Interviewer: How does a helical binder cover a patch of leucines, isoleucines and aromatic rings while accommodating the charged groups around it? That is the problem posed by this SCP2 domain-containing protein.

The target sequence is: MATIEECRAALEKLSDNMQHAEGDVRTAAALDRSVSCHITDLDVTFAGRLQGGRIHVHDTIQGPPSEKAQIRLAMTGDDLVALVGGELHFAKAWGSGRVKLHAGVRDLLVLRKLL

The starting minibinder is: QNSVSESEQRKKSQIIILLLIIASMMYEIEEEIRRLRRRGGEEDEEEIEILEREYRELEEAFERILRQQ

Designer: Every structure and effect here is a computed prediction, with no binding measurements behind it. Mutations are always in the binder, and each mutant is compared with the working design, the best so far.

Interviewer: Up, down or flat: what does I16Y+L20P do to binding?

Designer: Sharply down, in the prediction, with no reliable pose. In the starting design, I16 touches target F90, and L20 sits among target I71, L73, F90 and L101. Proline probably disrupts the first helix, though tyrosine's bulk could contribute.

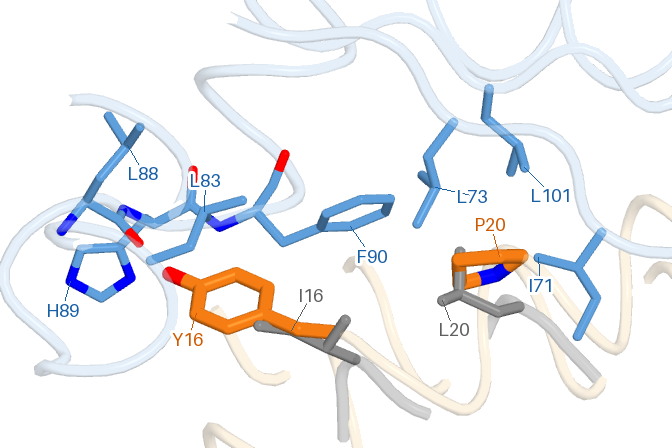
I16Y+L20P overlaid on the earlier pose near target I71, L73, F90 and L101, with old side chains gray, new ones orange and target residues blue. Dashes in these pictures mark polar contacts in a single prediction; only those that persist from model to model count as bonds in the text.

Interviewer: Is R10S+Y55K tolerated?

Designer: No, predicted affinity collapses, and the binder's placement becomes uncertain. R10 normally rests against target N17, while the second helix's Y55 hydrogen-bonds to target D107. Those contacts don't reveal which mutation matters.

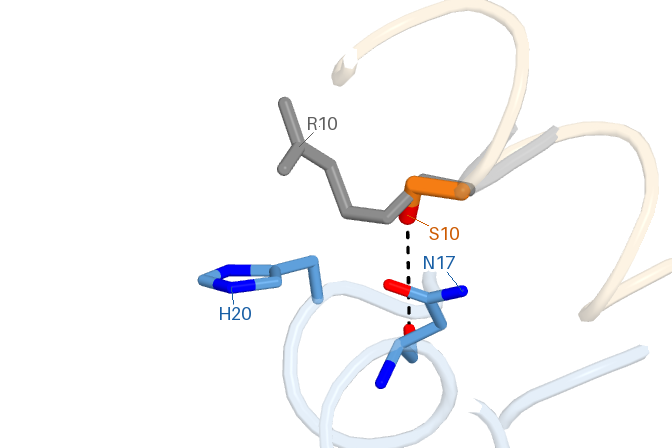
R10S beside target N17 and H20.

Interviewer: Briefly, how does V4S change binding?

Designer: It erodes predicted binding. V4, in the opening loop, lies against target G86 and E87, whereas serine only grazes target G85 and G86. Valine's larger nonpolar surface probably covers this loop better.

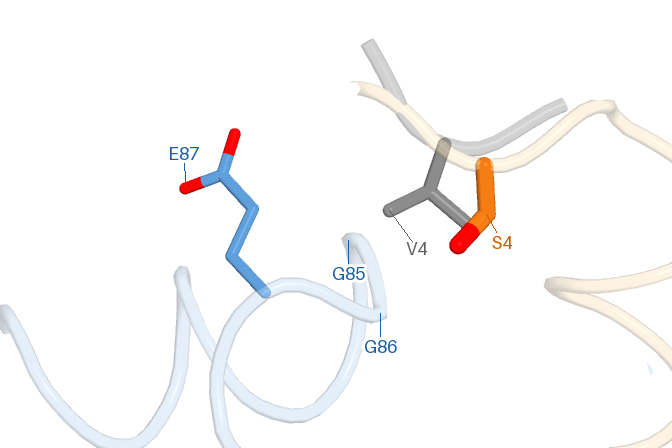
V4S near target G85, G86 and E87.

Interviewer: How would binding shift with K12Q+Y27A?

Designer: It is predicted to strengthen greatly, making this the working design. Q12 gives up lysine's hydrogen bond to the backbone of target G86 but adds contact with target H89. A27 keeps target G104 and releases target A103. Binder I16 and M25 also reach target L83 and L31, respectively. The helix may seat better, but neither mutation can take sole credit.

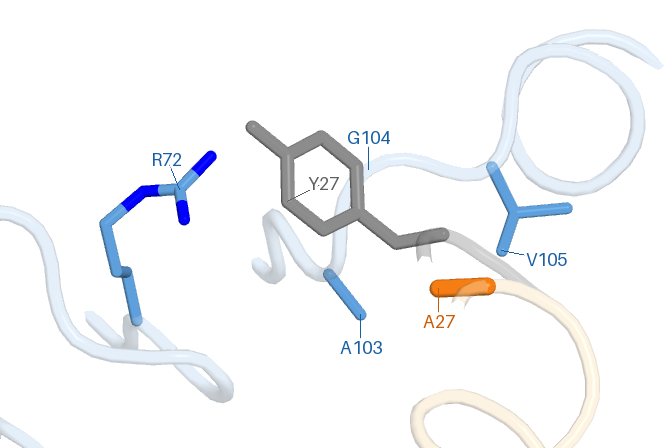
Y27A beside target A103, G104 and V105.

Interviewer: Up, down or flat for R10G+I17D?

Designer: Far down, as modelled, with no dependable complex. I17 nestles among target L14, M18 and L50, where burying a carboxylate should be costly. Glycine may also loosen the helix.

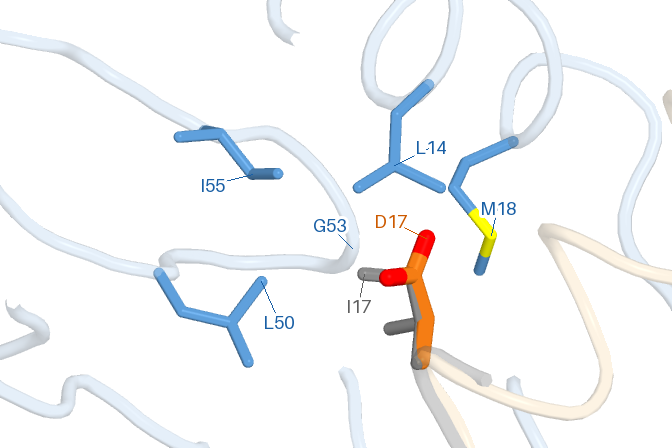
I17D overlaid on the earlier pose near target L14, M18 and L50.

Interviewer: Does affinity survive E30D?

Designer: Yes, predicted affinity is essentially unchanged. E30 only skims the target around G104 to R106, and aspartate forms a salt bridge with target R106. Competition from water may limit its value, and it isn't kept.

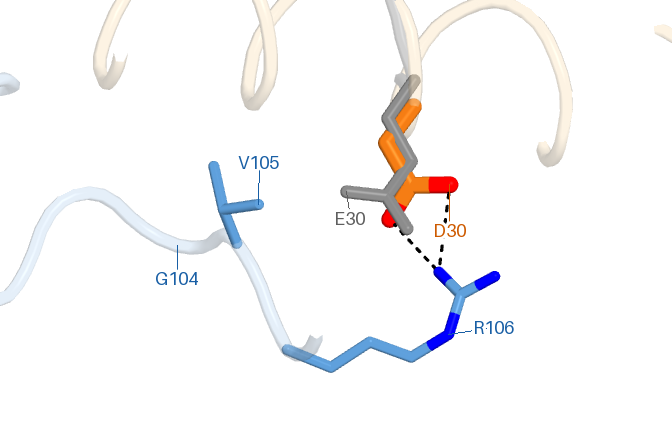
E30D near target G104, V105 and R106.

Interviewer: What does I17Y do?

Designer: It boosts predicted binding and joins the working design. Tyrosine retains target M18 and L50, extends to target G53 and I55, and hydrogen-bonds to the target backbone at Q51, G53 and R54. A nonpolar ring with a polar tip seems suited to a greasy pocket bordered by backbone groups.

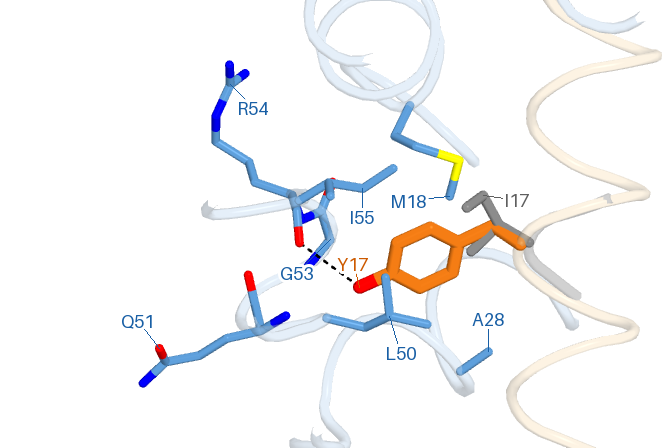
I17Y among target M18, L50, Q51, G53, R54 and I55.

Interviewer: Would binding shift with Q14I+E31R?

Designer: Probably not, by the prediction, so neither is kept. Isoleucine loses Q14's hydrogen bond to the backbone of target N17 but still covers target M18, A21 and V25, which may suffice. Binder position 31 has no lasting target contact either way.

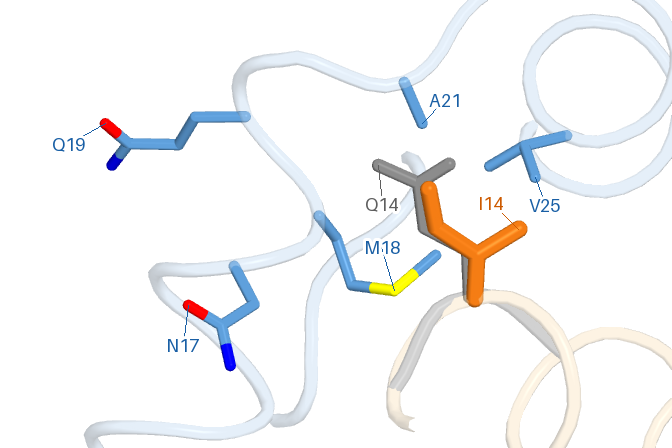
Q14I beside target N17, M18, A21 and V25.

Interviewer: Which direction for I16D+E28R?

Designer: Predicted binding goes steeply down, without a trustworthy pose. I16 covers target L83 and F90, poor neighbours for a charge. E28 pairs with target R33 and hydrogen-bonds to target Q70, so arginine could turn attraction into repulsion. Either might explain the loss.

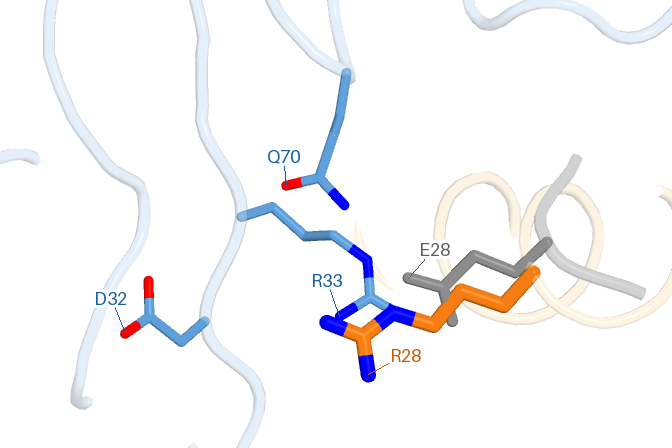
E28R overlaid on the earlier pose near target D32, R33 and Q70.

Interviewer: Can the binder take R10Q+Y17F without losing affinity?

Designer: No, predicted affinity falls. Q10 keeps target N17 and adds target H20. F17 still touches target M18, L50 and G53, but loses target I55 and the backbone hydrogen bonds. That suggests the hydroxyl matters, although this pair doesn't isolate it.

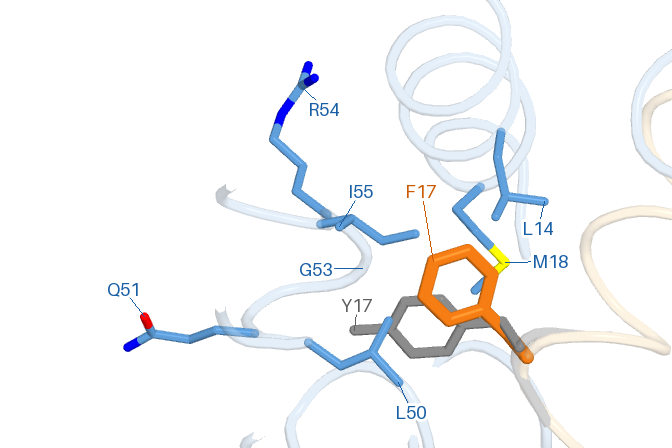
Y17F near target M18, L50, Q51, G53 and R54.

Interviewer: Sum up the effect of Y55L+E63Y.

Designer: It leaves predicted binding as is, so the working design stands. L55 lets go of target V105 and D107, while position 63 moves from target L111 to L114. Either those contacts matter little or the changes offset each other.

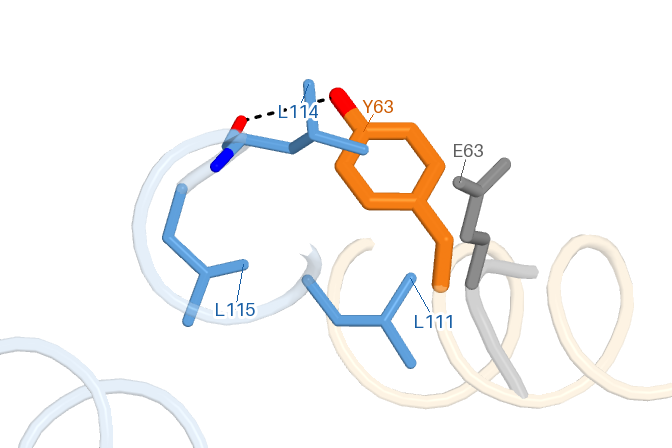
E63Y near target L111, L114 and L115.

Interviewer: What would happen with Q12R+L18D?

Designer: Binding is expected to weaken greatly. R12 hydrogen-bonds to target H89 and the G86 backbone, replacing Q12's bond to the target L88 backbone. D18 abandons target D24 and V25 for a hydrogen bond to target H20. Repulsion from target D24 is a plausible cause, but arginine may share the blame.

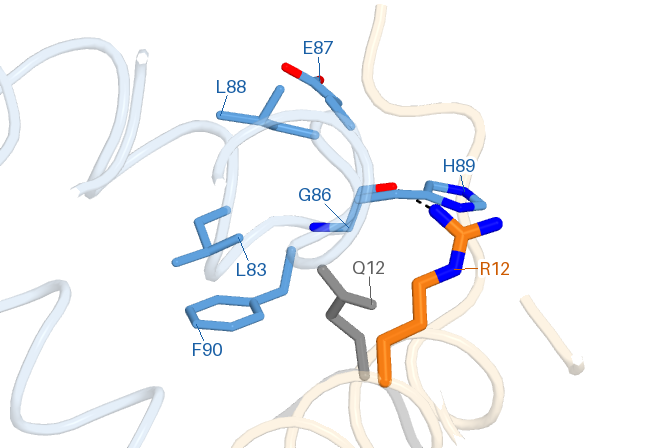
Q12R beside target G86, L88 and H89.

Interviewer: Is S24F+E28W up, down or flat?

Designer: Far down in the prediction, with no convincing placement. The small S24 fits against target I71 and hydrogen-bonds to target R33, which is also E28's partner. Large rings would remove that polar pairing and probably crowd the site.

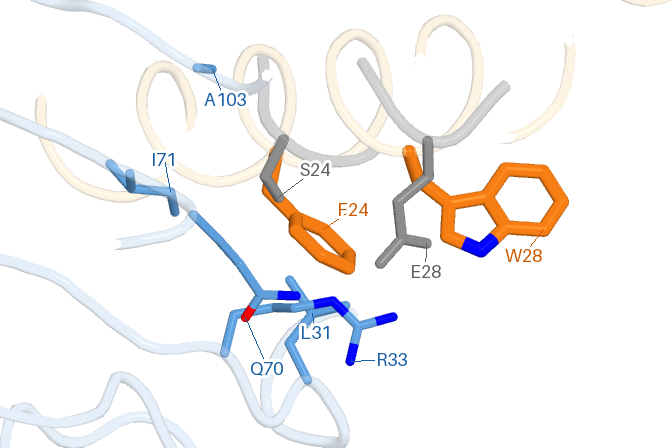
S24F+E28W near target R33, Q70 and I71.

Interviewer: Is L18V+F62N tolerated?

Designer: No, some predicted affinity is lost. V18 preserves the contacts with target D24 and V25, but N62 leaves target W94 and L108 for L111. Losing phenylalanine's nonpolar packing is the likelier cause, though valine also suits helices less well than leucine.

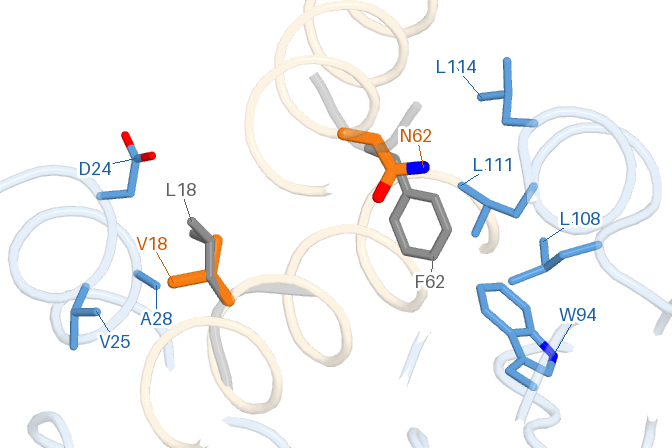
L18V+F62N with target D24, V25, W94, L108 and L111.

Interviewer: Briefly, what does L20H+E28I do?

Designer: It severely erodes predicted binding, leaving the pose unresolved. L20 sits among target L50, I71, L73 and L101, whose side chains cannot satisfy histidine's polar nitrogens. Isoleucine also cannot supply E28's salt bridge, so there are two suspects.

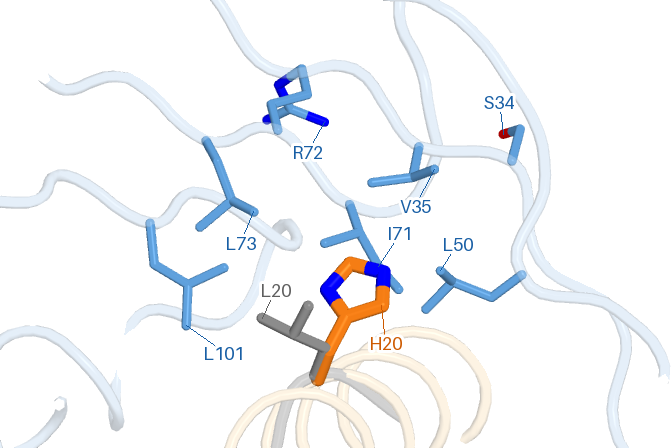
L20H overlaid on the earlier pose among target L50, I71, L73 and L101.

Interviewer: How would I21V+E30K shift binding?

Designer: Hardly at all, in the prediction, and the pair isn't adopted. V21 keeps target A28 and L31 but no longer reaches target R33 and L50. K30 replaces a like-charge approach to target D107 with a salt bridge, perhaps balancing the lost packing.

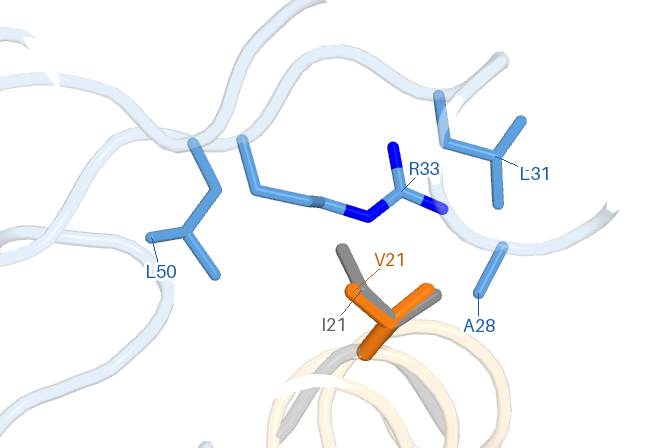
I21V near target A28, L31, R33 and L50.

Interviewer: Up, down or flat with R10I?

Designer: Flat, as computed, so R10 stays. Isoleucine rests on target N17 as arginine does, suggesting that a positive charge is unnecessary here.

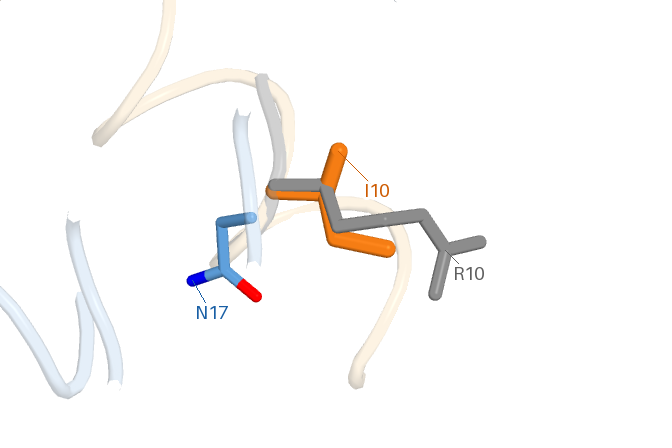
R10I beside target N17.

Interviewer: Does affinity hold with Q14W+F62I?

Designer: No, predicted affinity drops heavily. W14 keeps target M18 and V25 but loses target A21 and the bond to the target N17 backbone. Since Q14I also lacks that bond, bulk is the more plausible problem. Meanwhile, I62 leaves target W94 and L108, just as N62 does, so both mutations may contribute.

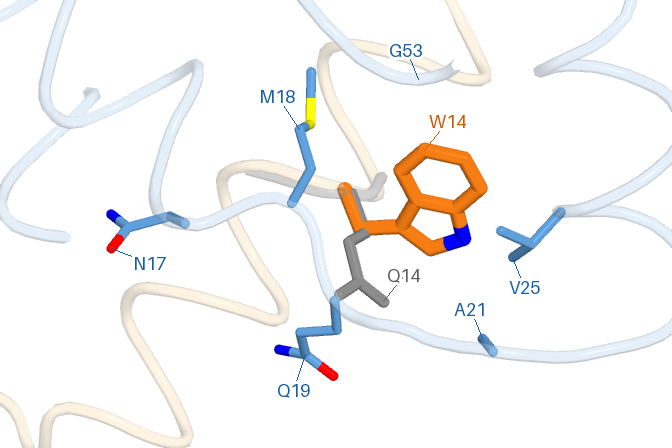
Q14W near target N17, M18, A21 and V25.

Interviewer: Which design comes out best overall?

Designer: The one carrying K12Q+I17Y+Y27A, with a confidently modelled interface and far better predicted binding than the start.

Its sequence is: QNSVSESEQRKQSQIIYLLLIIASMMAEIEEEIRRLRRRGGEEDEEEIEILEREYRELEEAFERILRQQ

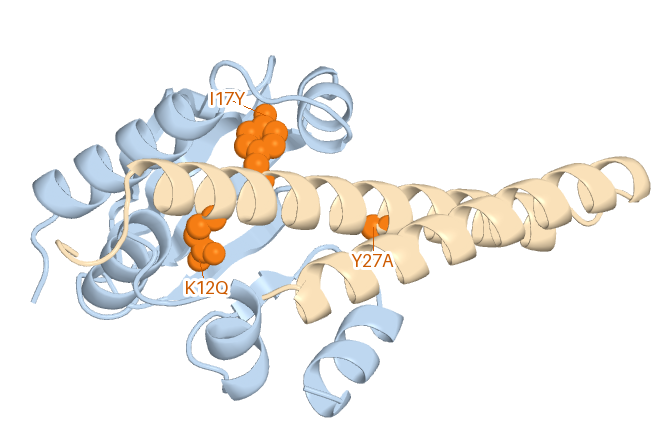
The final complex, with the target pale blue, the binder pale orange and the changed side chains as orange spheres.

Interviewer: What does this target want from a binder?

Designer: The predictions favor a first helix with nonpolar side chains at 16, 18, 20 and 21, and tyrosine at 17, reaching the target backbone around G53. They favor a small polar residue at 24 and an acid at 28 facing target R33, glutamine at 12 together with alanine at 27, and valine over serine at 4. On the second helix, they favor phenylalanine at 62 against target W94 and L108. Binder positions 10, 30 and 31 look more flexible in what they accept, and extra salt bridges at 30 bring no evident gain.

Much of the evidence on what to avoid comes from paired mutations, but it points away from proline or glycine in the first helix, acids at 16 to 18, histidine at 20, and bulky rings at 14, 24 and 28.